# Editing a helical minibinder against a Flavobacterium thioredoxin domain protein

The target was a thioredoxin domain-containing protein from Flavobacterium, possibly one domain of a larger chain: MKIRFLLLLMVAYSVPFYGQEKLSLETIIAQNKGKVILVDYWASWCKPCLKEMKKIPNIHQKYDGKDIVLVYLSIELDEKAWKKASGKIGISGDKYNLMTSKMNKTGTNKLANSAIPTYLIYNKKGELVNHNAPHPNEGNKLYLELDKYLNE

The starting design was a 94-residue minibinder: EEEEEDFDEEDEEEEEEEEELESVANMLHKLLQIMIQLDIQLDQLGQEVASNASGEDRKIVKKTFKIIKKVFREVIKEFESILLELEELEEELE

Predicted starting complex, target first:
Amino acid sequence: MKIRFLLLLMVAYSVPFYGQEKLSLETIIAQNKGKVILVDYWASWCKPCLKEMKKIPNIHQKYDGKDIVLVYLSIELDEKAWKKASGKIGISGDKYNLMTSKMNKTGTNKLANSAIPTYLIYNKKGELVNHNAPHPNEGNKLYLELDKYLNE
Amino acid sequence: EEEEEDFDEEDEEEEEEEEELESVANMLHKLLQIMIQLDIQLDQLGQEVASNASGEDRKIVKKTFKIIKKVFREVIKEFESILLELEELEEELE
Repeated sequence: MKIRFLLLLMVAYSVPFYGQEKLSLETIIAQNKGKVILVDYWASWCKPCLKEMKKIPNIHQKYDGKDIVLVYLSIELDEKAWKKASGKIGISGDKYNLMTSKMNKTGTNKLANSAIPTYLIYNKKGELVNHNAPHPNEGNKLYLELDKYLNE
Repeated sequence: EEEEEDFDEEDEEEEEEEEELESVANMLHKLLQIMIQLDIQLDQLGQEVASNASGEDRKIVKKTFKIIKKVFREVIKEFESILLELEELEEELE
């Protein structure tokens, strides 16, 4: 059985042009060239993830006004649970609080094989420089890693 | 980590019940991660199979994978709901 699947990419039809209603991780990175990007893969049912995310305010406080962007990518499928947890964590209003199931899948497939919680760092050039970054609970280890790429 | 143990009797029952709930939650957490990995692999497989098909075969594959993905994602959502309820129960026992 031979099957070609060009049509969904062409539903895309908007793929080369857009993308304006679905973000991809690659688009987020491109939009934030010149900034370090910390990506947080989580889910509302992931108790260890939520424990790490309690430290998110510390990151915001330390890096307020710096060239860093936080991107929260939930891998869960239950949108109501995601919204509820986002509210409890305090990230509902964040620009890059997204569900991977609703994103353009370019780029996200490479990293979805990692167990959660997982943290990634992209440098100011948009390159993946750490695919297993220290977690927020590791404190200074994470900050040193972020500072390293902020000072490039 | 520990097996049933030798606290005083009342504390042992409460601690054992809490440990069993945490163990089940950990297993479901691992299961969900596996299921989400499989969901991603189904996307990759669907794209690969469809790209190698033409005409009517392509339509059949797309419809088939749409159905498989829909059913599998509903199962994942049920497991997500179960794990969230289990974690709420753990909090009530603490």

The site centered on the target's W45, a large aromatic residue in a loop. Near it lay the target's hydrophobic I75, L77, A115 and I116, the acidic E76 and D78, and the basic K47 and K105. The binder met this surface with two helices.

All structures and outcomes here were computed, and none was measured in an experiment. A script made each variant from the best design so far, which was also its point of comparison. Edited positions always belong to the binder.

## A to D at position 53, R to E at position 73

This variant was expected to be a far weaker binder, and it had no reliable modelled pose. The binder's A53 had sat in a loop without steady target contact. R73, on the second helix, had rested against the target's L77, near the similarly charged K105. Reversing that charge might have looked attractive, but the contacts did not explain the loss or show which edit caused it.

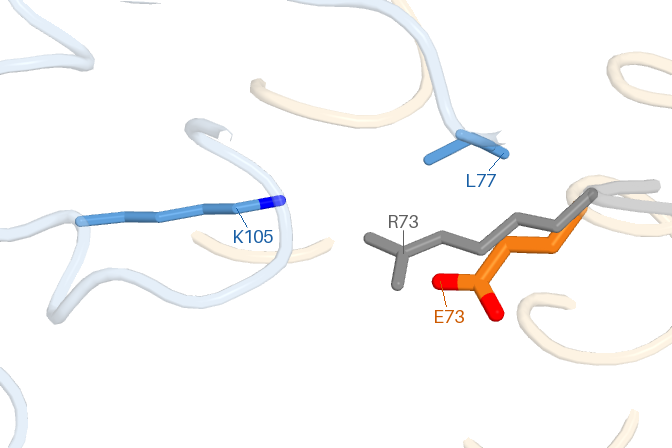
R to E at position 73 beside the target's L77 and K105, with the old side chain gray, the new one orange and target residues blue. Throughout, dashed lines are the polar contacts of just the one model drawn; the text goes by what most predictions agree on, which may be fewer bonds.

## I to Y at position 40, Q to V at position 44, E to D at position 91

Together these edits were expected to help. On the first helix, I40 had only grazed the target's N109 and A112, whereas the longer, aromatic Y40 packed against K105 and A112. V44 gave up a faint contact with the target's N109. On the second helix, D91 formed a salt bridge with the target's K47 that E91 had not made. Either new interaction could account for the gain, and all three edits were carried forward.

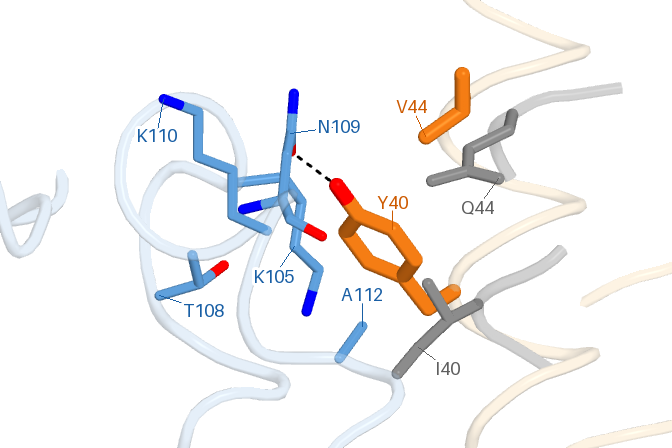
I to Y at position 40 and Q to V at position 44, with the target's K105, N109 and A112.

## D to Y at position 43, E to D at position 87, D to G at position 91

The result was inferior by the score. Y43 still touched the target's K105 but could not keep the salt bridge that D43 had made, and G91 lost the one to K47. D87 formed its own bridge to K47, while the binder's K69 came close to the like charge of K105. The poorer charge pairing overall may explain the decline.

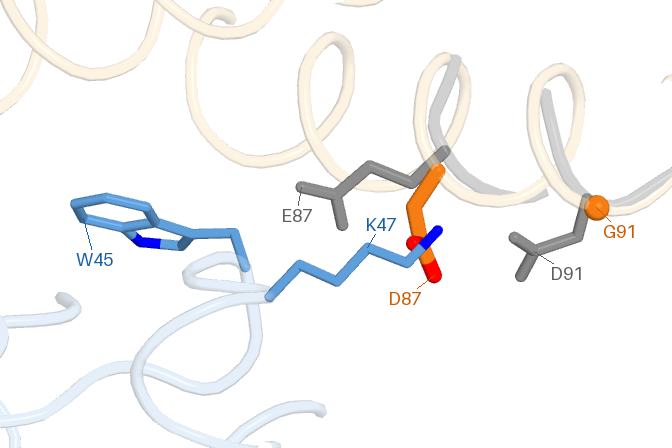
E to D at position 87 and D to G at position 91, with the target's W45 and K47.

## Q to E at position 37, E to A at position 80, E to D at position 87

These edits were expected to hurt badly, and the binder could not be placed with confidence. Its E80 had hydrogen bonded to the target's W45 and to the backbone of L77 and D78, while packing against W45, E76 and L77. Alanine can make none of those side-chain hydrogen bonds, so this edit was a natural suspect. However, Q37 had also bonded to the backbone of the target's N113, and E87 had brushed W45 and K47.

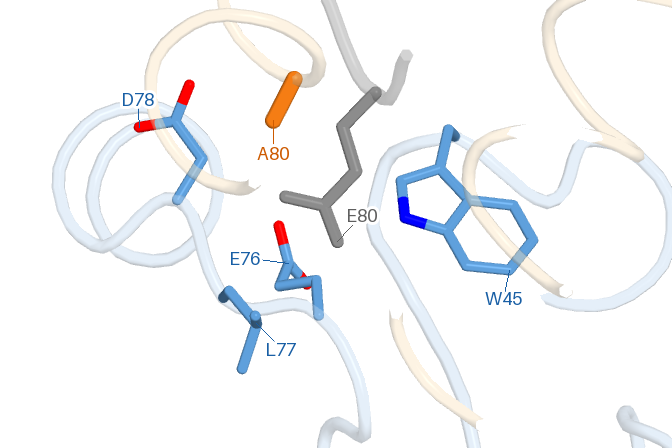
E to A at position 80, laid onto the earlier design's pose, with the target's W45, E76, L77 and D78.

## D to G at position 11, H to S at position 29

This pair was superior by the score and was kept. Position 11 had no steady contact with the target in either form. Farther along the first helix, H29 had packed against the target's W45 and C46, and the smaller S29 touched W45 without reaching C46. Less bulk may have suited this spot, though the contacts offered no clear reason for the gain.

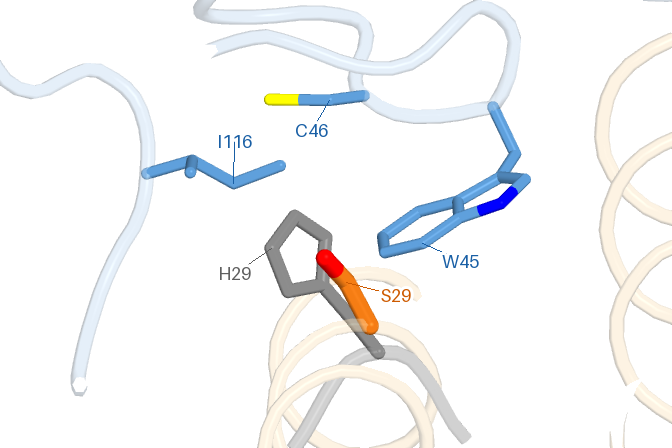
H to S at position 29, with the target's W45, C46 and I116.

## K to G at position 77, L to F at position 83, E to I at position 87

A much weaker binder was expected from this combination. G77 lost the packing of the binder's K77 against the target's L77, and glycine also tends to destabilize a helix. F83 stayed on the target's W45, as leucine had, but I87 made neither of glutamate's contacts with W45 and K47. The second helix probably lost some grip at both ends of this stretch.

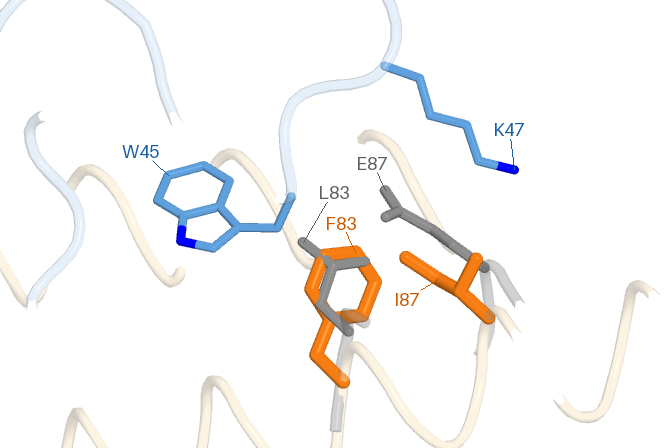
E to I at position 87 and L to F at position 83, with the target's W45 and K47.

## Q to E at position 37, E to D at position 80

Although both edits were conservative, they were expected to hurt severely, and no dependable pose emerged. Aspartate keeps the charge of the binder's E80 but is one carbon shorter, perhaps too short to reach both the target's W45 and the backbone of L77 and D78. E37 also lacks the amide of Q37, which had bonded to the target's N113 backbone, so the two effects could not be separated.

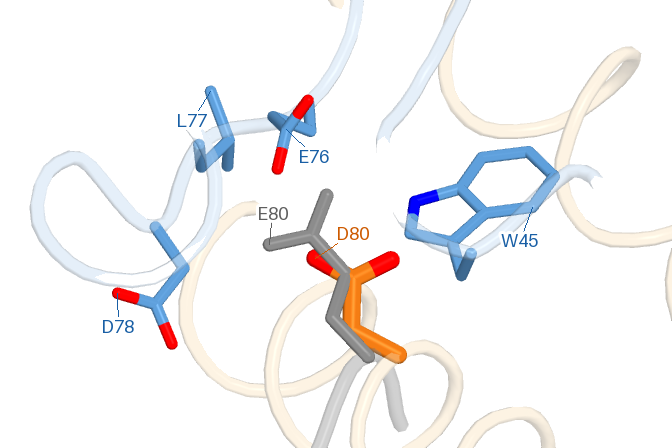
E to D at position 80, with the target's W45, E76, L77 and D78.

## Y to D at position 40, E to P at position 80, D to E at position 91

This variant was far inferior by the score, with its placement on the target uncertain. Proline removed the hydrogen-bonding side chain at position 80 and could have kinked the second helix. The other edits took away the ring that had rested on the target's K105 and lengthened the acid that had paired with K47. All three may have contributed.

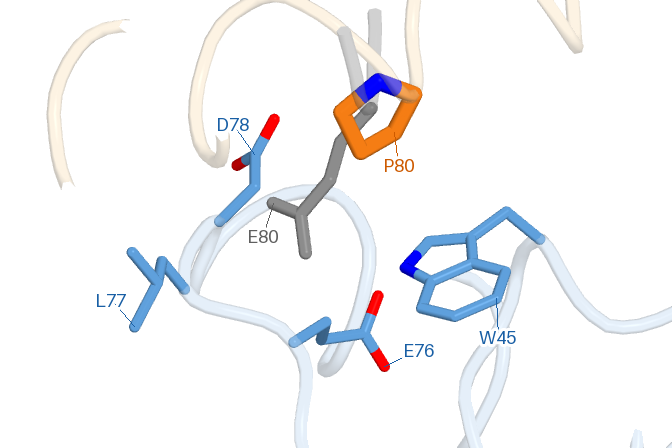
E to P at position 80, with the target's W45, E76, L77 and D78.

## N to T at position 26, L to E at position 32, E to N at position 87

The expectation here was a much weaker binder. Position 26 had no steady target contact before or after. N87 kept touching the target's K47 and traded packing on W45 for a hydrogen bond to its backbone, while the binder's Y40 lost contact with K105. E32 still lay against W45, but put a charge where leucine had offered a nonpolar surface. The cost of shielding that charge from water was a plausible cause.

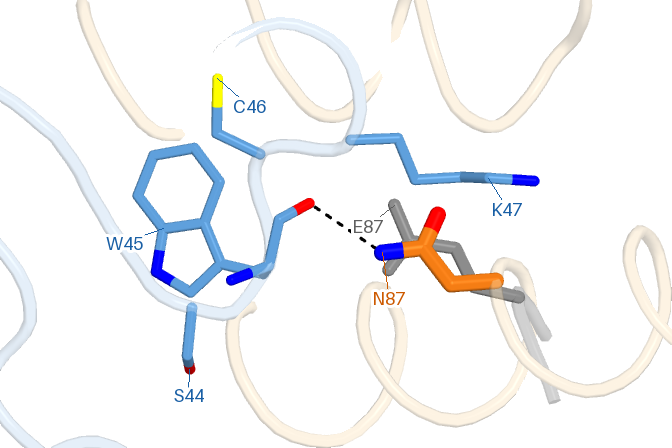
E to N at position 87, with the target's S44, W45, C46 and K47.

## I to A at position 36, Y to R at position 40

These two edits were expected to hurt. I36 had spanned the target's W45 and I75, but A36 reached only W45. R40 left the target's K105 to pack on L111 and hydrogen bond to the backbone of A112 and S114. The pose shifted, and the binder's L84 and E87 came off W45. New hydrogen bonds, including one from S29 to the W45 backbone, apparently did not make up for the lost packing.

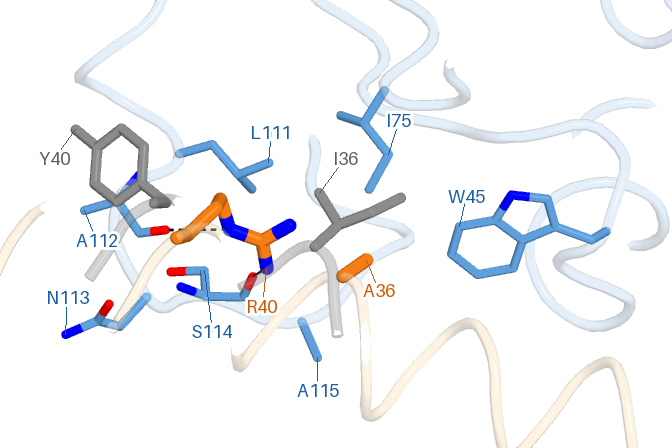
Y to R at position 40 and I to A at position 36, with the old binder laid onto the new pose beside the target's W45, I75, L111, A112 and S114.

## V to I at position 44, Q to D at position 47

By the score, this variant was about level with the best design so far, which stayed in place. Neither of these first-helix positions held a steady target contact before or after, which probably explains why extra bulk and an added charge mattered so little.

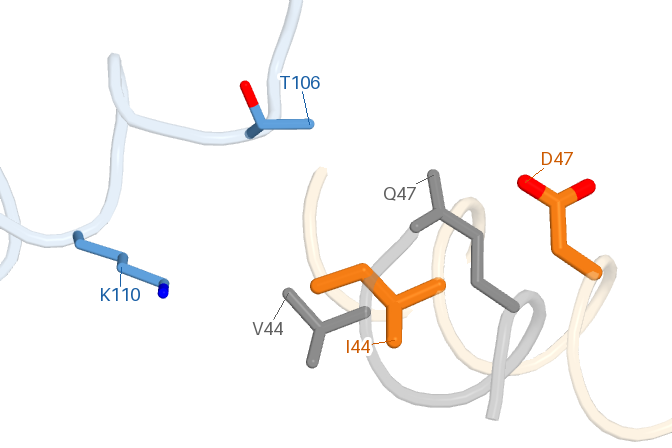
Q to D at position 47 and V to I at position 44, with the target's T106 and K110.

## S to Y at position 29, E to R at position 80, E to D at position 87

This set was expected to make a far weaker binder and yielded no trustworthy pose. Arginine at position 80 might seem a match for the target's acidic E76 and D78, but it cannot accept hydrogen bonds as glutamate does. Y29 also brought a large ring to a spot beside the target's W45, and D87 shortened a side chain that had touched W45 and K47. No single edit could be blamed.

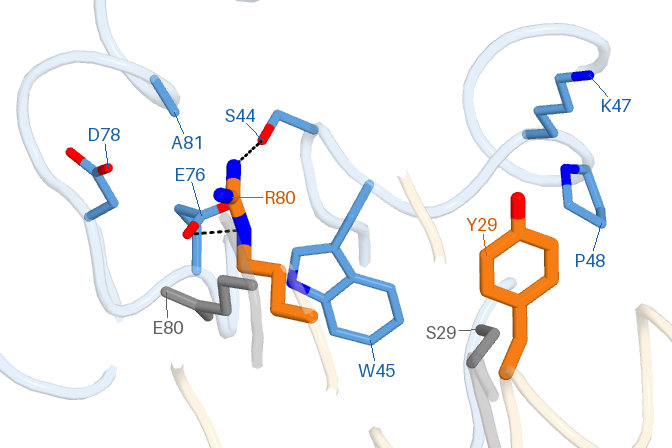
E to R at position 80 and S to Y at position 29, with the target's W45, K47, E76 and D78.

## Q to N at position 41, D to G at position 43, E to N at position 87

This variant was expected to be a stronger binder, and it became the best design so far. Positions 41 and 43 had no steady target contact on either side of the edit, D43 having lost its earlier salt bridge by this stage. N87 again hydrogen bonded to the backbone of the target's W45 and packed on K47, while the binder's Q37 lost its bond to N113.

The bond from N87 was the likeliest source of the gain, though it was not tested alone. It also suggested that the earlier variant carrying N87 had suffered from another edit, probably E32.

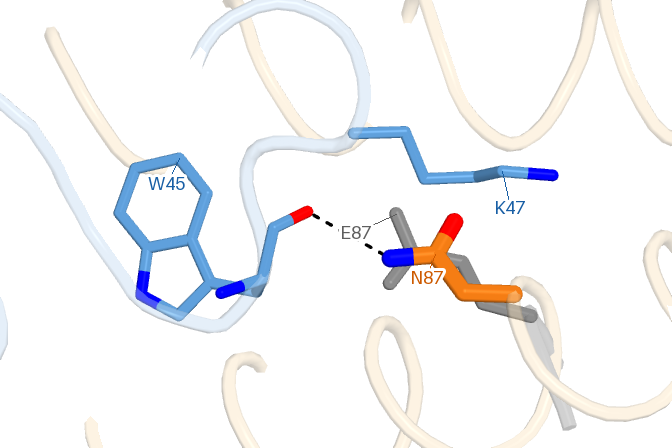
E to N at position 87, with the target's W45 and K47.

## Q to R at position 37, E to M at position 80, E to Y at position 94

The combination was far inferior by the score. M80 packed against the target's W45 and D78 and removed a like-charge pairing with D78, but made none of glutamate's hydrogen bonds. The binder's K77 also slipped off the target's L77. R37 swapped a faint contact with the target's A112 for packing on N113, and Y94 lost a marginal touch on K47. The result suggested that position 80 needed polar bonding as well as bulk.

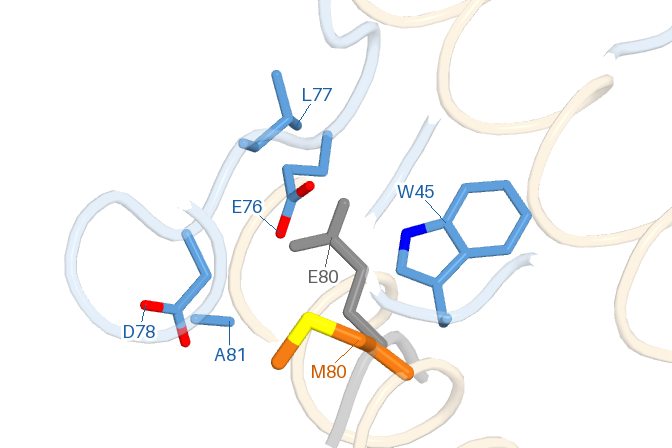
E to M at position 80, with the target's W45, E76, L77 and D78.

## E to V at position 9, Q to A at position 37, Q to E at position 47

These edits were expected to make little difference and were not kept. Position 9 had no steady target contact either way. The binder's Q37 and Q47 had only skimmed the target's A112 and K105 respectively, and their replacements made no lasting contact. In this design, the Q37 side chain appeared dispensable.

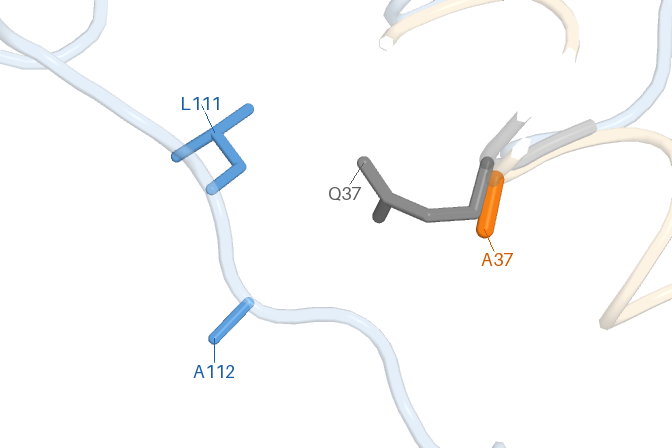
Q to A at position 37, with the target's L111 and A112.

## I to F at position 36, Y to H at position 40, K to Y at position 77

The variant came out inferior by the score. F36 added the target's E76 and L77 to isoleucine's contacts with W45 and I75, and Y77 reached D78 as well as L77. H40 still packed on the target's N109, but lost tyrosine's hydrogen bond to it and the contact with K105. That loss may have outweighed the extra packing, or the new rings may have crowded the interface.

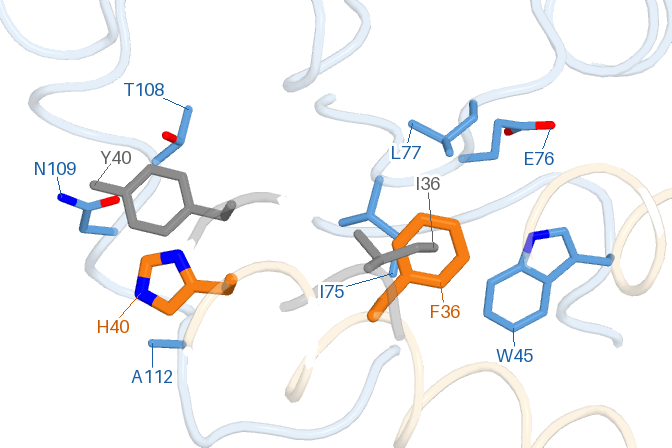
I to F at position 36 and Y to H at position 40, with the target's W45, I75, E76, L77 and N109.

## L to Y at position 32, L to M at position 84, D to S at position 91

These edits were expected to hurt greatly, and the modelled pose was unreliable. Both leucines had packed against the target's W45, with L84 also touching S44, and D91 had formed a salt bridge with K47. A bulkier Y32 or a more flexible M84 may have disturbed the fit around the tryptophan, while S91 lacked the charge for the bridge.

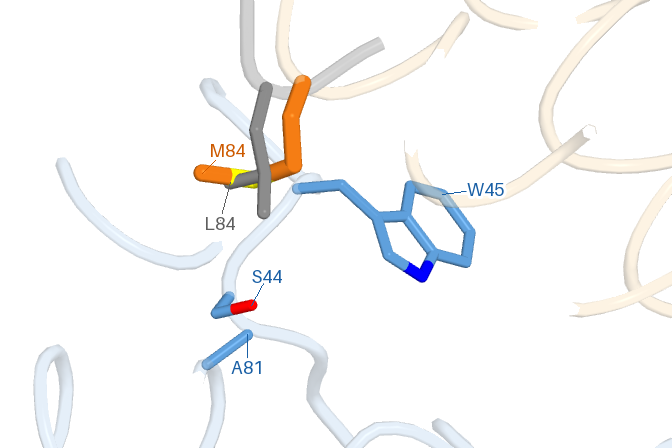
L to M at position 84, with the target's S44, W45 and A81.

## The final design

The best design overall carried G11, S29, Y40, N41, G43, V44, N87 and D91. It had a confidently modelled interface and was expected to be a much stronger binder than the starting design.

Its sequence was: EEEEEDFDEEGEEEEEEEEELESVANMLSKLLQIMIQLDYNLGVLGQEVASNASGEDRKIVKKTFKIIKKVFREVIKEFESILLELNELEDELE

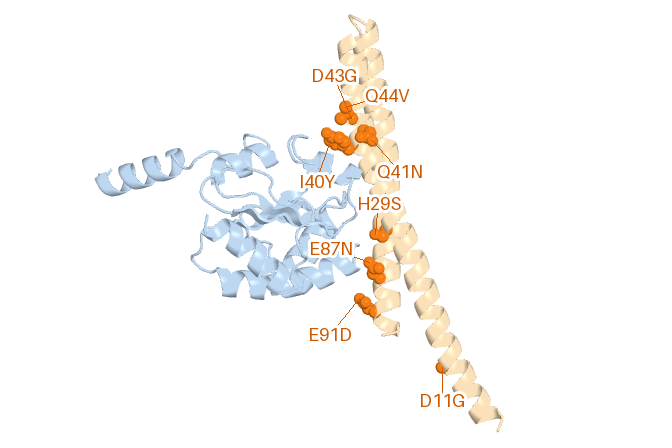
The final complex, with the target pale blue, the binder pale orange and side chains that differ from the start as orange spheres.

## What this target wants from a binder

The predictions favored a close, mostly aliphatic fit around the target's W45, supplied by the binder's L32, I36, L83 and L84. The binder's Q33 joined that packing and bonded to the backbone of the target's I116, while R73, I76 and K77 covered the target's L77.

Glutamate at position 80 looked especially important, with hydrogen bonds to the target's W45 and the backbone of L77 and D78. Every variant that replaced it was expected to be far weaker, though each carried other edits too.

Toward the edges, the predictions favored tyrosine at position 40 against the target's K105 and N109, a small residue at 29, asparagine at 87 for the W45 backbone, and acids at 90 and 91 to pair with K47. They argued against replacing E80, adding charge or bulk at 32, resizing I36, putting glycine at 77 or dropping the charge at 91. Since the edits always came in groups, each of these preferences remains an inference.